A proline, flanked by a leucine and a valine on an exposed loop, is the most distinctive residue of this site on a HIT family hydrolase from Bacillales. Everything described here, structures and outcomes alike, is a computational prediction, and none of it comes from an assay.

Target sequence: MEQQCLGCSLAQSKLPVHKIYENDYISCFLDHDPYNEGHVLILPKAHIVEFDTMDEDTTKAVMDATKLISRAVKLAYQPDGITVCQNGGTFNELTHYHMHVVPRYEGDDFADFYNDVPLENDELKQKLPETAKVLSKVVEDITYNIR

Starting design, an 86-residue minibinder: QIEFDIDNIDAEAEYDEDSGYYNYLISFDTENYKIYLYLRSRKKNGKFTYAIIFAQNKEDGDFDTYKAKNVTLEDLEILAEYLEAR

Computed backbone of the complex, before any changes:
């Protein structure tokens, strides 16, 4: 029987999210406790815990979305770089698999990303609806040009 | 005003072998908000080691999230009433 999973509920829109993009396989939305503006999470809609158990179609969808979101973040914010990362096992408190796409700037202390302390940047949290509108528009522009 | 029935909540809990916790996903309405609670506990005893609260405004759909550790149902009732009064 399926268990109560926070990640499933987020990815399937049973809980509110600041959505950027989705398709049949994945959902992309802003991290609710962002490291920088444009910090996006990419989740499969299926209940998948460990990356190495993911089926090929979902794996492709995750990686394609990671490329799309990375491009959109670059266009929107011109960061100094992009970190793409995932955590597994005991280091993934959500349990449900997710990929991070994080805009980075020189001078940032990225070790804070891995600390078990909430970032709680109120300014970034208040901007989440606006950030979602910006990134959603950029993603739409990118996907329209691909067609 | 807001009161949870612990027996109904505990009946909805599911044990997750991957995390080793009981998980709860609960929703209810206040006058102005739709509230979603994600809760985790080691035991079914009305005490939760971890909670995430989503408070979504019914009028415009805007929402905030709150995280808390080591809370009871009474703590969550108090928070929900506080959010209603904003």
């Amino acid at each position: 029987m399926e268990q109560q999973c926070l990640g499933c509920s987020l990815a399937q829109s049973k809980l509110p999210v600041h959505k950027i993009y989705e398709n049949d396989y994945i959902s992309c939305f802003l991290d609710h406790d962002p490291y920088n503006e444009g910090h996006v999470l990419i989740l499969p809609k299926a209940h998948i815990v460990e990356f190495d158990t993911m089926d090929e179609d979902t794996t492709k969808a995750v990686m394609d979305a990671t490329k799309l979101i990375s491009r959109a973040v670059k266009l929107a914010y011109q960061p100094d770089g992009i970190t793409v990362c995932q955590n597994g096992g005991t280091f993934n408190e959500l349990t449900h698999y997710h990929m991070h796409v994080v805009p980075r700037y020189e001078g940032d202390d990225f070790a804070d990303f891995y600390n078990d302390v909430p970032l709680e940047n109120d300014e970034l949290k208040q901007k989440l609806p606006e950030t979602a509108k910006v990134l959603s528009k950029v993603v739409e522009d990118i996907t329209y040009n691909i067609r | 005003q807001i009161e949870f029935d612990i027996d109904n909540i505990d009946a909805e809990a599911e044990y997750d072998e991957d995390s080793g916790y009981y998980n709860y996903l609960i929703s209810f309405d206040t006058e102005n908000y739709k509230i979603y609670l994600y809760l985790r506990s080691r035991k079914k005893n009305g005490k939760f080691t971890y909670a995430i609260i989503f408070a979504q405004n019914k009028e415009d759909g805007d929402f905030d999230t709150y995280k808390a550790k080591n809370v009871t149902l009474e703590d969550l009732e108090i928070l929900a009433e506080y959010l209603e009064a904003r």

That proline is target Pro16, and the binder lays a face of its sheet across it. Each mutant carries one or more swaps in the binder and is compared with the incumbent, the best design up to that point.

## Mutant 1

What does Glu14Pro/Tyr38Phe/Phe63Asn do to the starting design?

Result: It gives a poorer predicted binder. In strand 1, binder Glu14 hydrogen-bonds to the backbone of target Gln4, whereas proline makes no lasting contact. Phe38 still rests on target Leu6, as the tyrosine does. In strand 5, Phe63 covers target Pro16, Val17 and His18, but the small, polar asparagine reaches only the proline. Lost nonpolar cover is a plausible cause, though the three swaps cannot be separated.

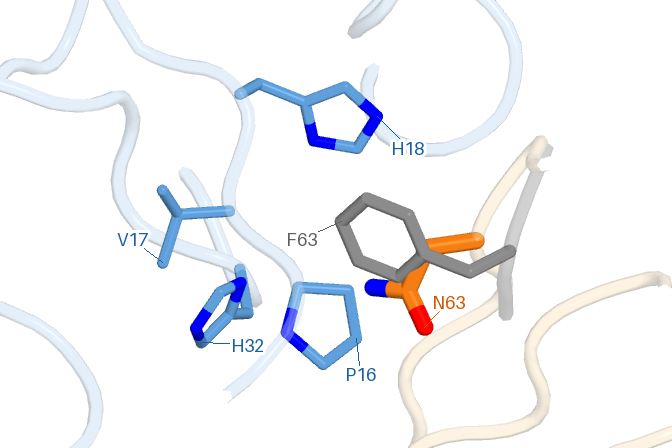
Phe63Asn beside target Pro16, Val17, His18 and His32, with the old side chain gray, the new one orange and target residues blue. These views use one predicted model apiece and draw its polar contacts as dashes; some don't hold up in repeat predictions, and the text doesn't count them.

## Mutant 2

How does Glu14His/Asp18Gly/Tyr36Leu fare?

Result: This too is a poorer predicted binder. Binder His14 touches target Gln4 without the hydrogen bond, and loop position 18 stays marginal as glycine. In strand 3, Tyr36 spans target Leu15 and Pro16, while the shorter leucine reaches only Leu15. Binder Phe54 and Gln56 also lose contacts with that loop, which may outweigh new ones around target Thr95.

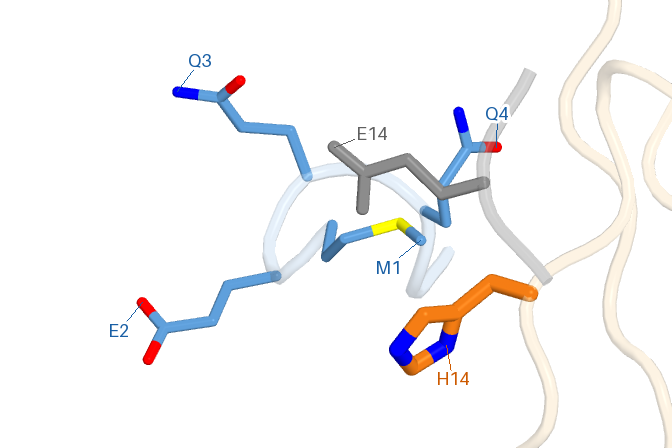
Glu14His with target Glu2, Gln3 and Gln4.

## Mutant 3

What happens with Glu14Lys alone?

Result: Predicted binding is about the same, and the starting design remains the incumbent. Lysine lies against target Gln4 but gives up the hydrogen bond. Since even a charge reversal is tolerated here, loss of that bond probably does not explain the first two mutants.

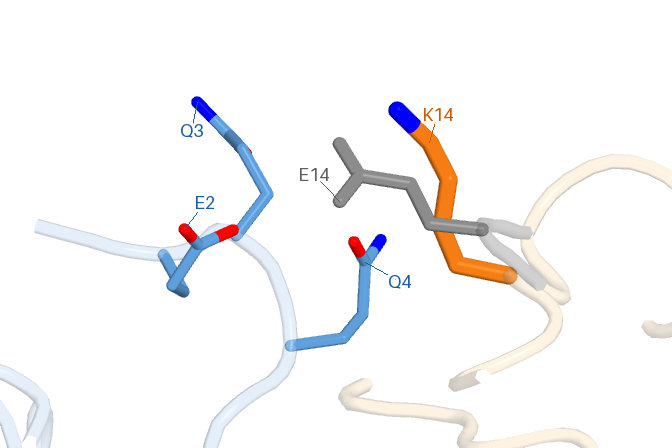
Glu14Lys near target Glu2, Gln3 and Gln4.

## Mutant 4

What comes of Ser19Thr, in a binder loop?

Result: The mutant is a better predicted binder and becomes the incumbent. Serine only grazes target Thr95, whereas threonine, with one more methyl group, settles against both Val49 and Thr95. Nearby, binder Asp16 gains a hydrogen bond to target His47, Tyr21 meets target Thr95, and Asn23 meets target Gln4. The methyl seems to fill a small gap and help seat this whole edge.

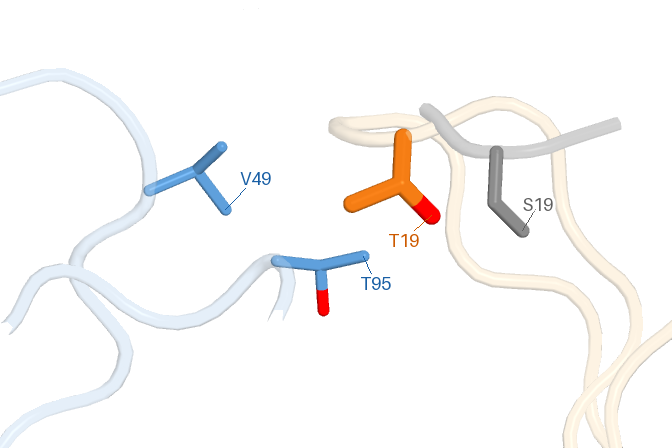
Ser19Thr with target Val49 and Thr95.

## Mutant 5

Does Gly61Asp, in strand 5, make a difference?

Result: The prediction hardly moves, so the swap is dropped. Neither residue has a stable contact with the target. Binder Phe54 and Phe63 slip off target His32, and Thr65 loses a backbone hydrogen bond to target Lys125, at no evident cost.

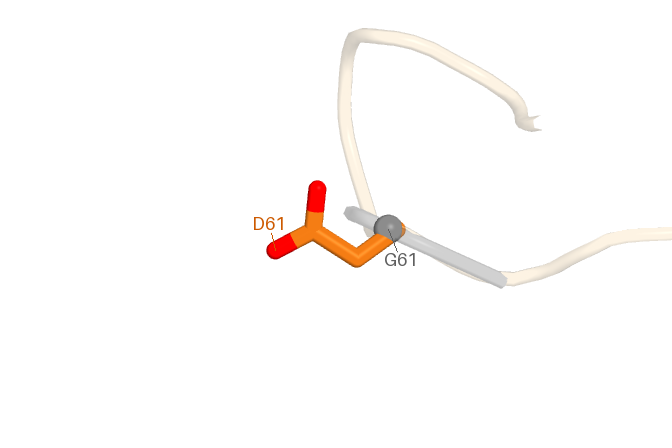
Gly61Asp, with no target residue close enough to draw.

## Mutant 6

What is the effect of Asn23Asp/Phe63Ile/Thr65Ser?

Result: A far poorer predicted binder emerges. In strand 2, Asp23 nearly loses the contact that asparagine makes with target Gln4. Ile63 keeps target Pro16, Val17 and His18 but not His32, and Ser65 preserves the threonine's contacts. Binder Thr19 and Tyr21 also let go of target Val49 and Thr95, respectively. The damage appears spread out, and no one swap can be blamed.

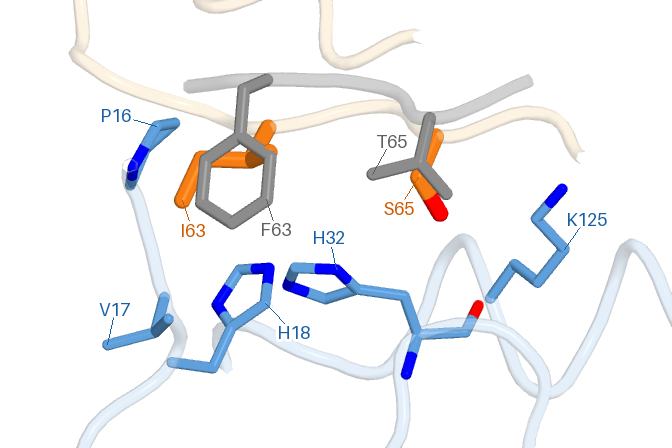
Phe63Ile and Thr65Ser with target Pro16, Val17, His18, His32 and Lys125.

## Mutant 7

How does Thr19Ile compare with the incumbent?

Result: Isoleucine makes a poorer predicted binder. It holds target Thr95 but loses Val49, and the contacts that binder Asp16, Tyr21 and Asn23 gained alongside threonine disappear. More nonpolar bulk is therefore not enough. Isoleucine may be too large, or the hydroxyl may matter.

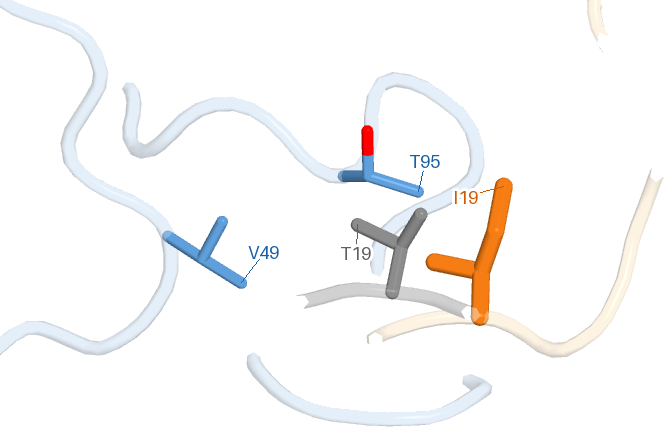
Thr19Ile with target Val49 and Thr95.

## Mutant 8

Where does Glu12Asp/Ala13Ser/Thr65His lead?

Result: It leads to a far poorer predicted binder. Binder position 12, in the helix, keeps its backbone hydrogen bond to target Gln4, and Ser13 adds only a faint touch there. His65 stays on target His32 but loses the bond to Lys125, a loss that was harmless in mutant 5. Binder Leu25 and Tyr36 come off target Leu15 and Pro16, respectively, so the bulkier histidine may be shifting the sheet, although it is not tested alone.

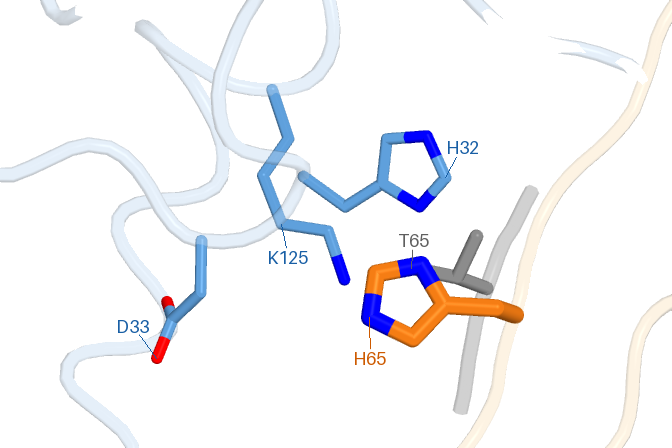
Thr65His among target His32, Asp33 and Lys125.

## Mutant 9

What about Thr19Ser/Ser27Pro/Lys67Ser?

Result: The combination is a poorer predicted binder. Back as serine, binder position 19 loses target Val49 and only skims Thr95, undoing the gain of mutant 4. Ser67 trades the lysine's fleeting contacts for others as faint. Position 27 has no steady contact either way, but proline lacks a backbone NH and may distort strand 2, where Leu25 leaves target Gln4 and Leu15.

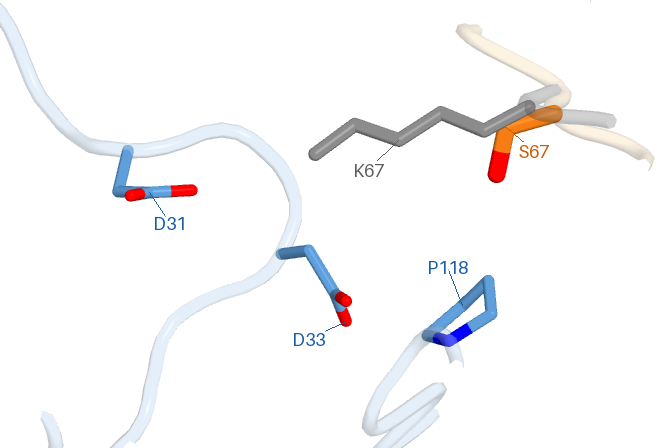
Lys67Ser with target Asp31, Asp33 and Pro118.

## Mutant 10

What follows from Tyr21Phe/Leu25Tyr/Phe63Val?

Result: This is a far poorer predicted binder, with no reliable placement on the target, so new contacts cannot be read. In the incumbent, Tyr21 sits on target Thr95, Leu25 on target Gln4 and Leu15, and Phe63 on the patch around target Pro16. Removing a hydroxyl, enlarging one side chain and shrinking another disturbs three contact points at once.

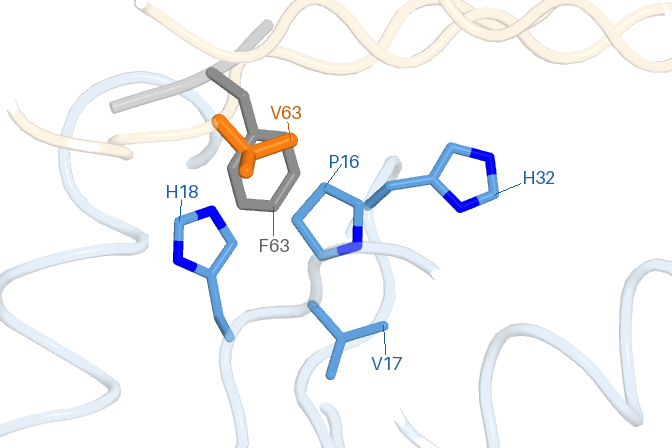
Phe63Val with target Pro16, Val17, His18 and His32.

## Mutant 11

How does the design respond to Tyr36Phe/Lys67Ala/Lys69Arg?

Result: It becomes a poorer predicted binder. Phe36 retains target Leu15 and Pro16, and position 67 remains peripheral. In strand 5, Arg69 keeps the lysine's salt bridges to target Glu93 and Asp116. Binder Phe54 and Phe63 lose target His32, but that also happened in mutant 5, so the contacts leave this decline unexplained.

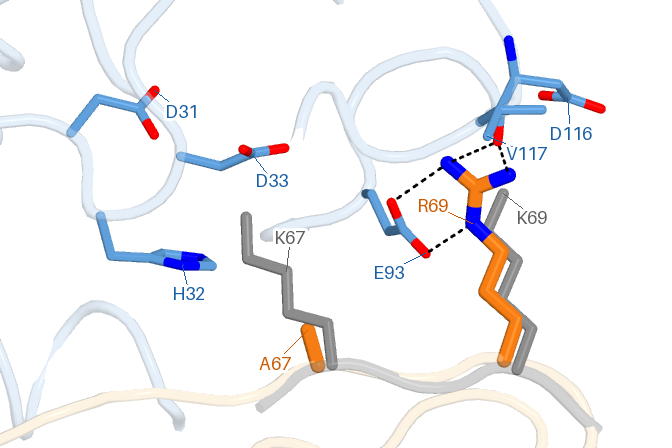
Lys69Arg and Lys67Ala with target Asp31, His32, Asp33, Glu93 and Asp116.

## Mutant 12

What does Phe63Arg do by itself?

Result: The single swap yields a far poorer predicted binder, and the complex can no longer be modelled with confidence. Phenylalanine lays a flat ring across target Pro16, Val17, His18 and His32. A flexible, charged arginine is probably ill suited to that cover. The asparagine, isoleucine and valine mutants also did worse, consistent with a need for the ring, though each carried other swaps.

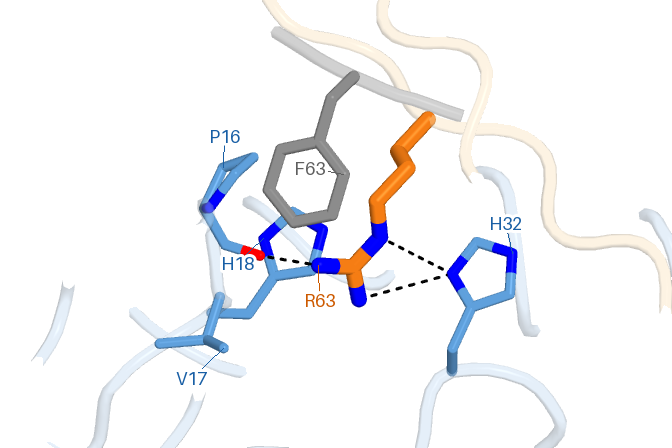
Phe63Arg with target Pro16, Val17, His18 and His32.

## Mutant 13

How does Thr19Val/Tyr36Ile/Lys69His turn out?

Result: It is a far poorer predicted binder than the incumbent. Val19 has threonine's shape without the hydroxyl, yet it only brushes target Val49, and the neighbouring contacts of binder Asp16, Tyr21 and Asn23 vanish again. Ile36 misses target Pro16. His69 still hydrogen-bonds to target Glu93 and the Asp116 backbone, but, being mostly uncharged, forms neither salt bridge. Any of these could contribute.

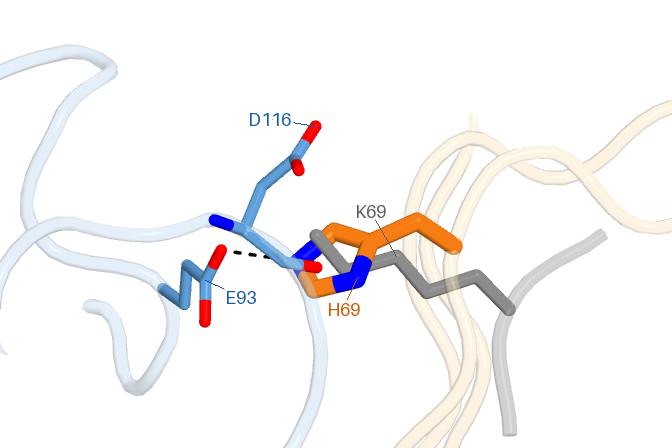
Lys69His with target Glu93 and Asp116.

## Mutant 14

What does Asp18Gln/Tyr50Leu/Ile52Val bring?

Result: It brings a better predicted binder, and all three swaps pass into the new incumbent. In the binder loop, the longer, neutral Gln18 lies against target Val49, which aspartate scarcely reaches. In strand 4, the smaller Leu50 and Val52 draw back from target Glu93 and Leu6, respectively. Binder Asp16 now also presses on target His47, and Asn23 adds a backbone hydrogen bond to target Gln4 and a contact with Cys5. The glutamine may help directly, or the trimmed strand may allow closer seating, so the credit is shared.

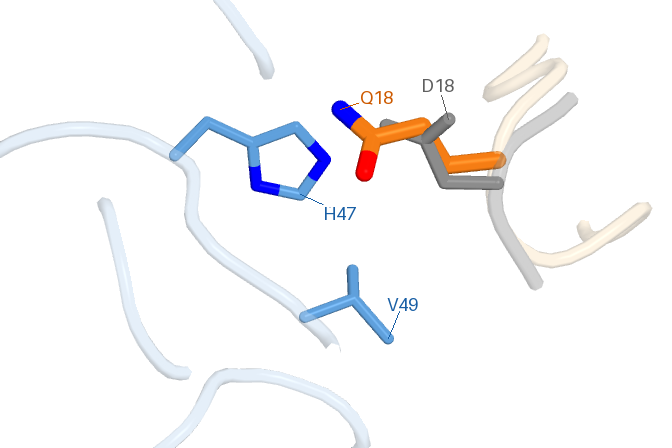
Asp18Gln with target His47 and Val49.

## Mutant 15

What happens with Asp16Asn, in strand 1?

Result: This small swap makes a poorer predicted binder. Aspartate hydrogen-bonds to target His47 and rests against it, whereas asparagine hardly meets it. Binder Glu14 and Asn23 lose hydrogen bonds to target Gln4, and Thr19 leaves target Val49. A carboxylate is a stronger acceptor than an amide, which likely helps anchor this edge.

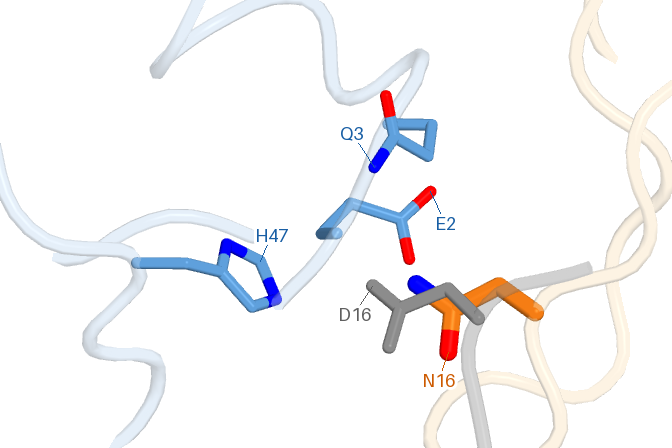
Asp16Asn with target Glu2, Gln3 and His47.

## Mutant 16

Does Tyr24Lys, in strand 2, change the picture?

Result: The mutant is neither a better nor a poorer predicted binder, and it is not kept. Both side chains only graze target Gln4. Binder Gln56 gains target Pro16, while Asn23 loses its bond to target Gln4 and Tyr38 leaves target Cys5, changes that apparently balance or matter little.

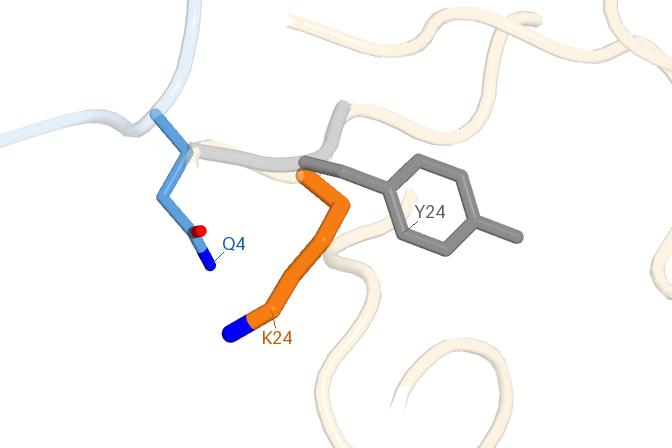
Tyr24Lys beside target Gln4.

## Mutant 17

And Ile2Val, near the binder's N-terminus?

Result: Predicted binding is essentially unchanged, and the incumbent stays. Neither residue makes a lasting target contact, so little effect is expected from removing one carbon.

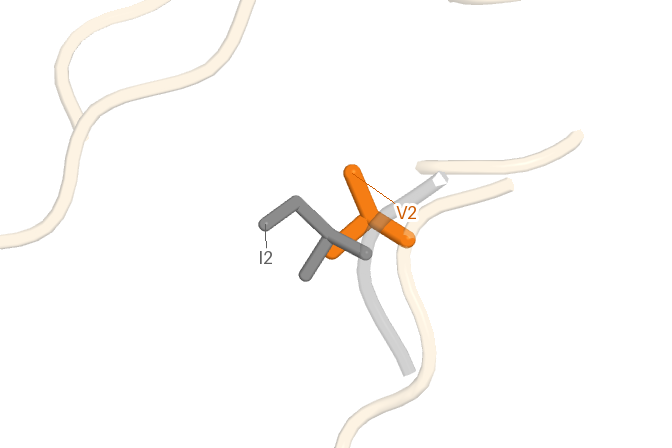
Ile2Val, with no target residue near enough to show.

## Mutant 18

What comes of Glu12Lys/Tyr36Leu/Asp62Glu?

Result: The outcome is a far poorer predicted binder. Lys12 keeps the backbone bond to target Gln4, and position 62 stays on the fringe near target Pro129. Leu36 again holds target Leu15 without Pro16, while binder Leu25 loses target Leu15 and Asn23 loses target Cys5. Every mutant with an aliphatic residue at binder position 36 has done worse, which suggests that the ring matters, though no swap there is isolated.

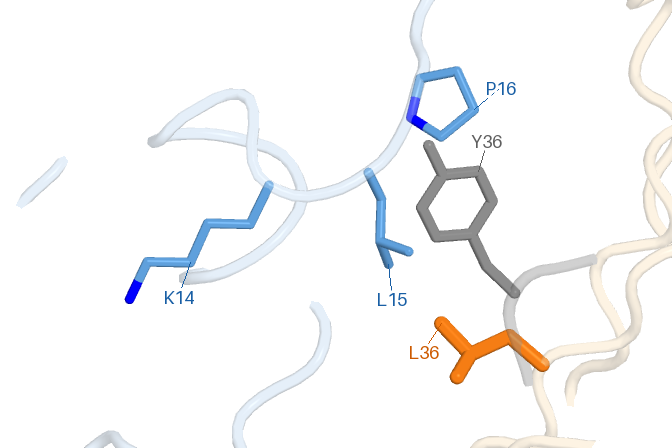
Tyr36Leu with target Lys14, Leu15 and Pro16.

## The resulting design

The overall best is mutant 14, which carries Asp18Gln/Ser19Thr/Tyr50Leu/Ile52Val. It is a far better predicted binder than the starting design, and its interface is modelled with confidence.

Final sequence: QIEFDIDNIDAEAEYDEQTGYYNYLISFDTENYKIYLYLRSRKKNGKFTLAVIFAQNKEDGDFDTYKAKNVTLEDLEILAEYLEAR

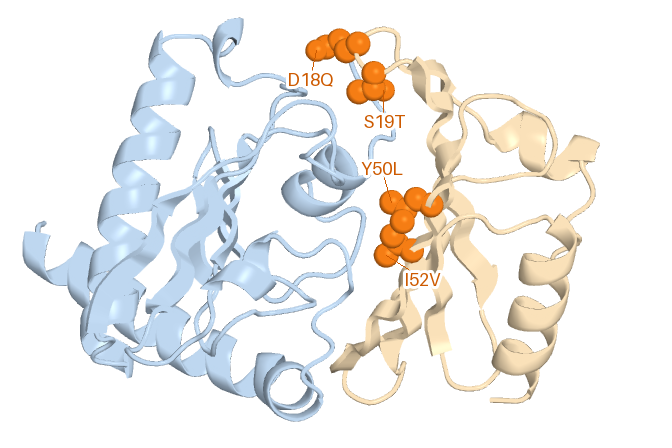
The whole final complex, with the target pale blue, the binder pale orange and the side chains that differ from the start as orange spheres.

## What this target wants

The predictions favor aromatic cover over target Leu15, Pro16 and their neighbours, supplied by binder Tyr36, Phe54 and Phe63 with help from Leu25. The evidence is firmest for Phe63, while Phe54 is never varied.

At target His47, Val49 and Thr95, they favor a precise fit: a carboxylate at binder position 16 and threonine at 19, with Tyr21 alongside. Gln18 is favored as part of a set with the smaller Leu50 and Val52.

Target Gln4 is held partly by backbone hydrogen bonds from binder positions 12 and 23, and position 14 accepts either glutamate or lysine. Binder Lys67 and Lys69 end up in salt bridges with target Glu93, so positive charge suits that spot, though its value is not tested alone. Binder positions 2, 24 and 61 tolerate the swaps tried.

The predictions argue against arginine at binder position 63, asparagine at 16, and serine or isoleucine at 19. Less directly, they also discourage replacing the rings at 36 and 63 with smaller, non-aromatic side chains.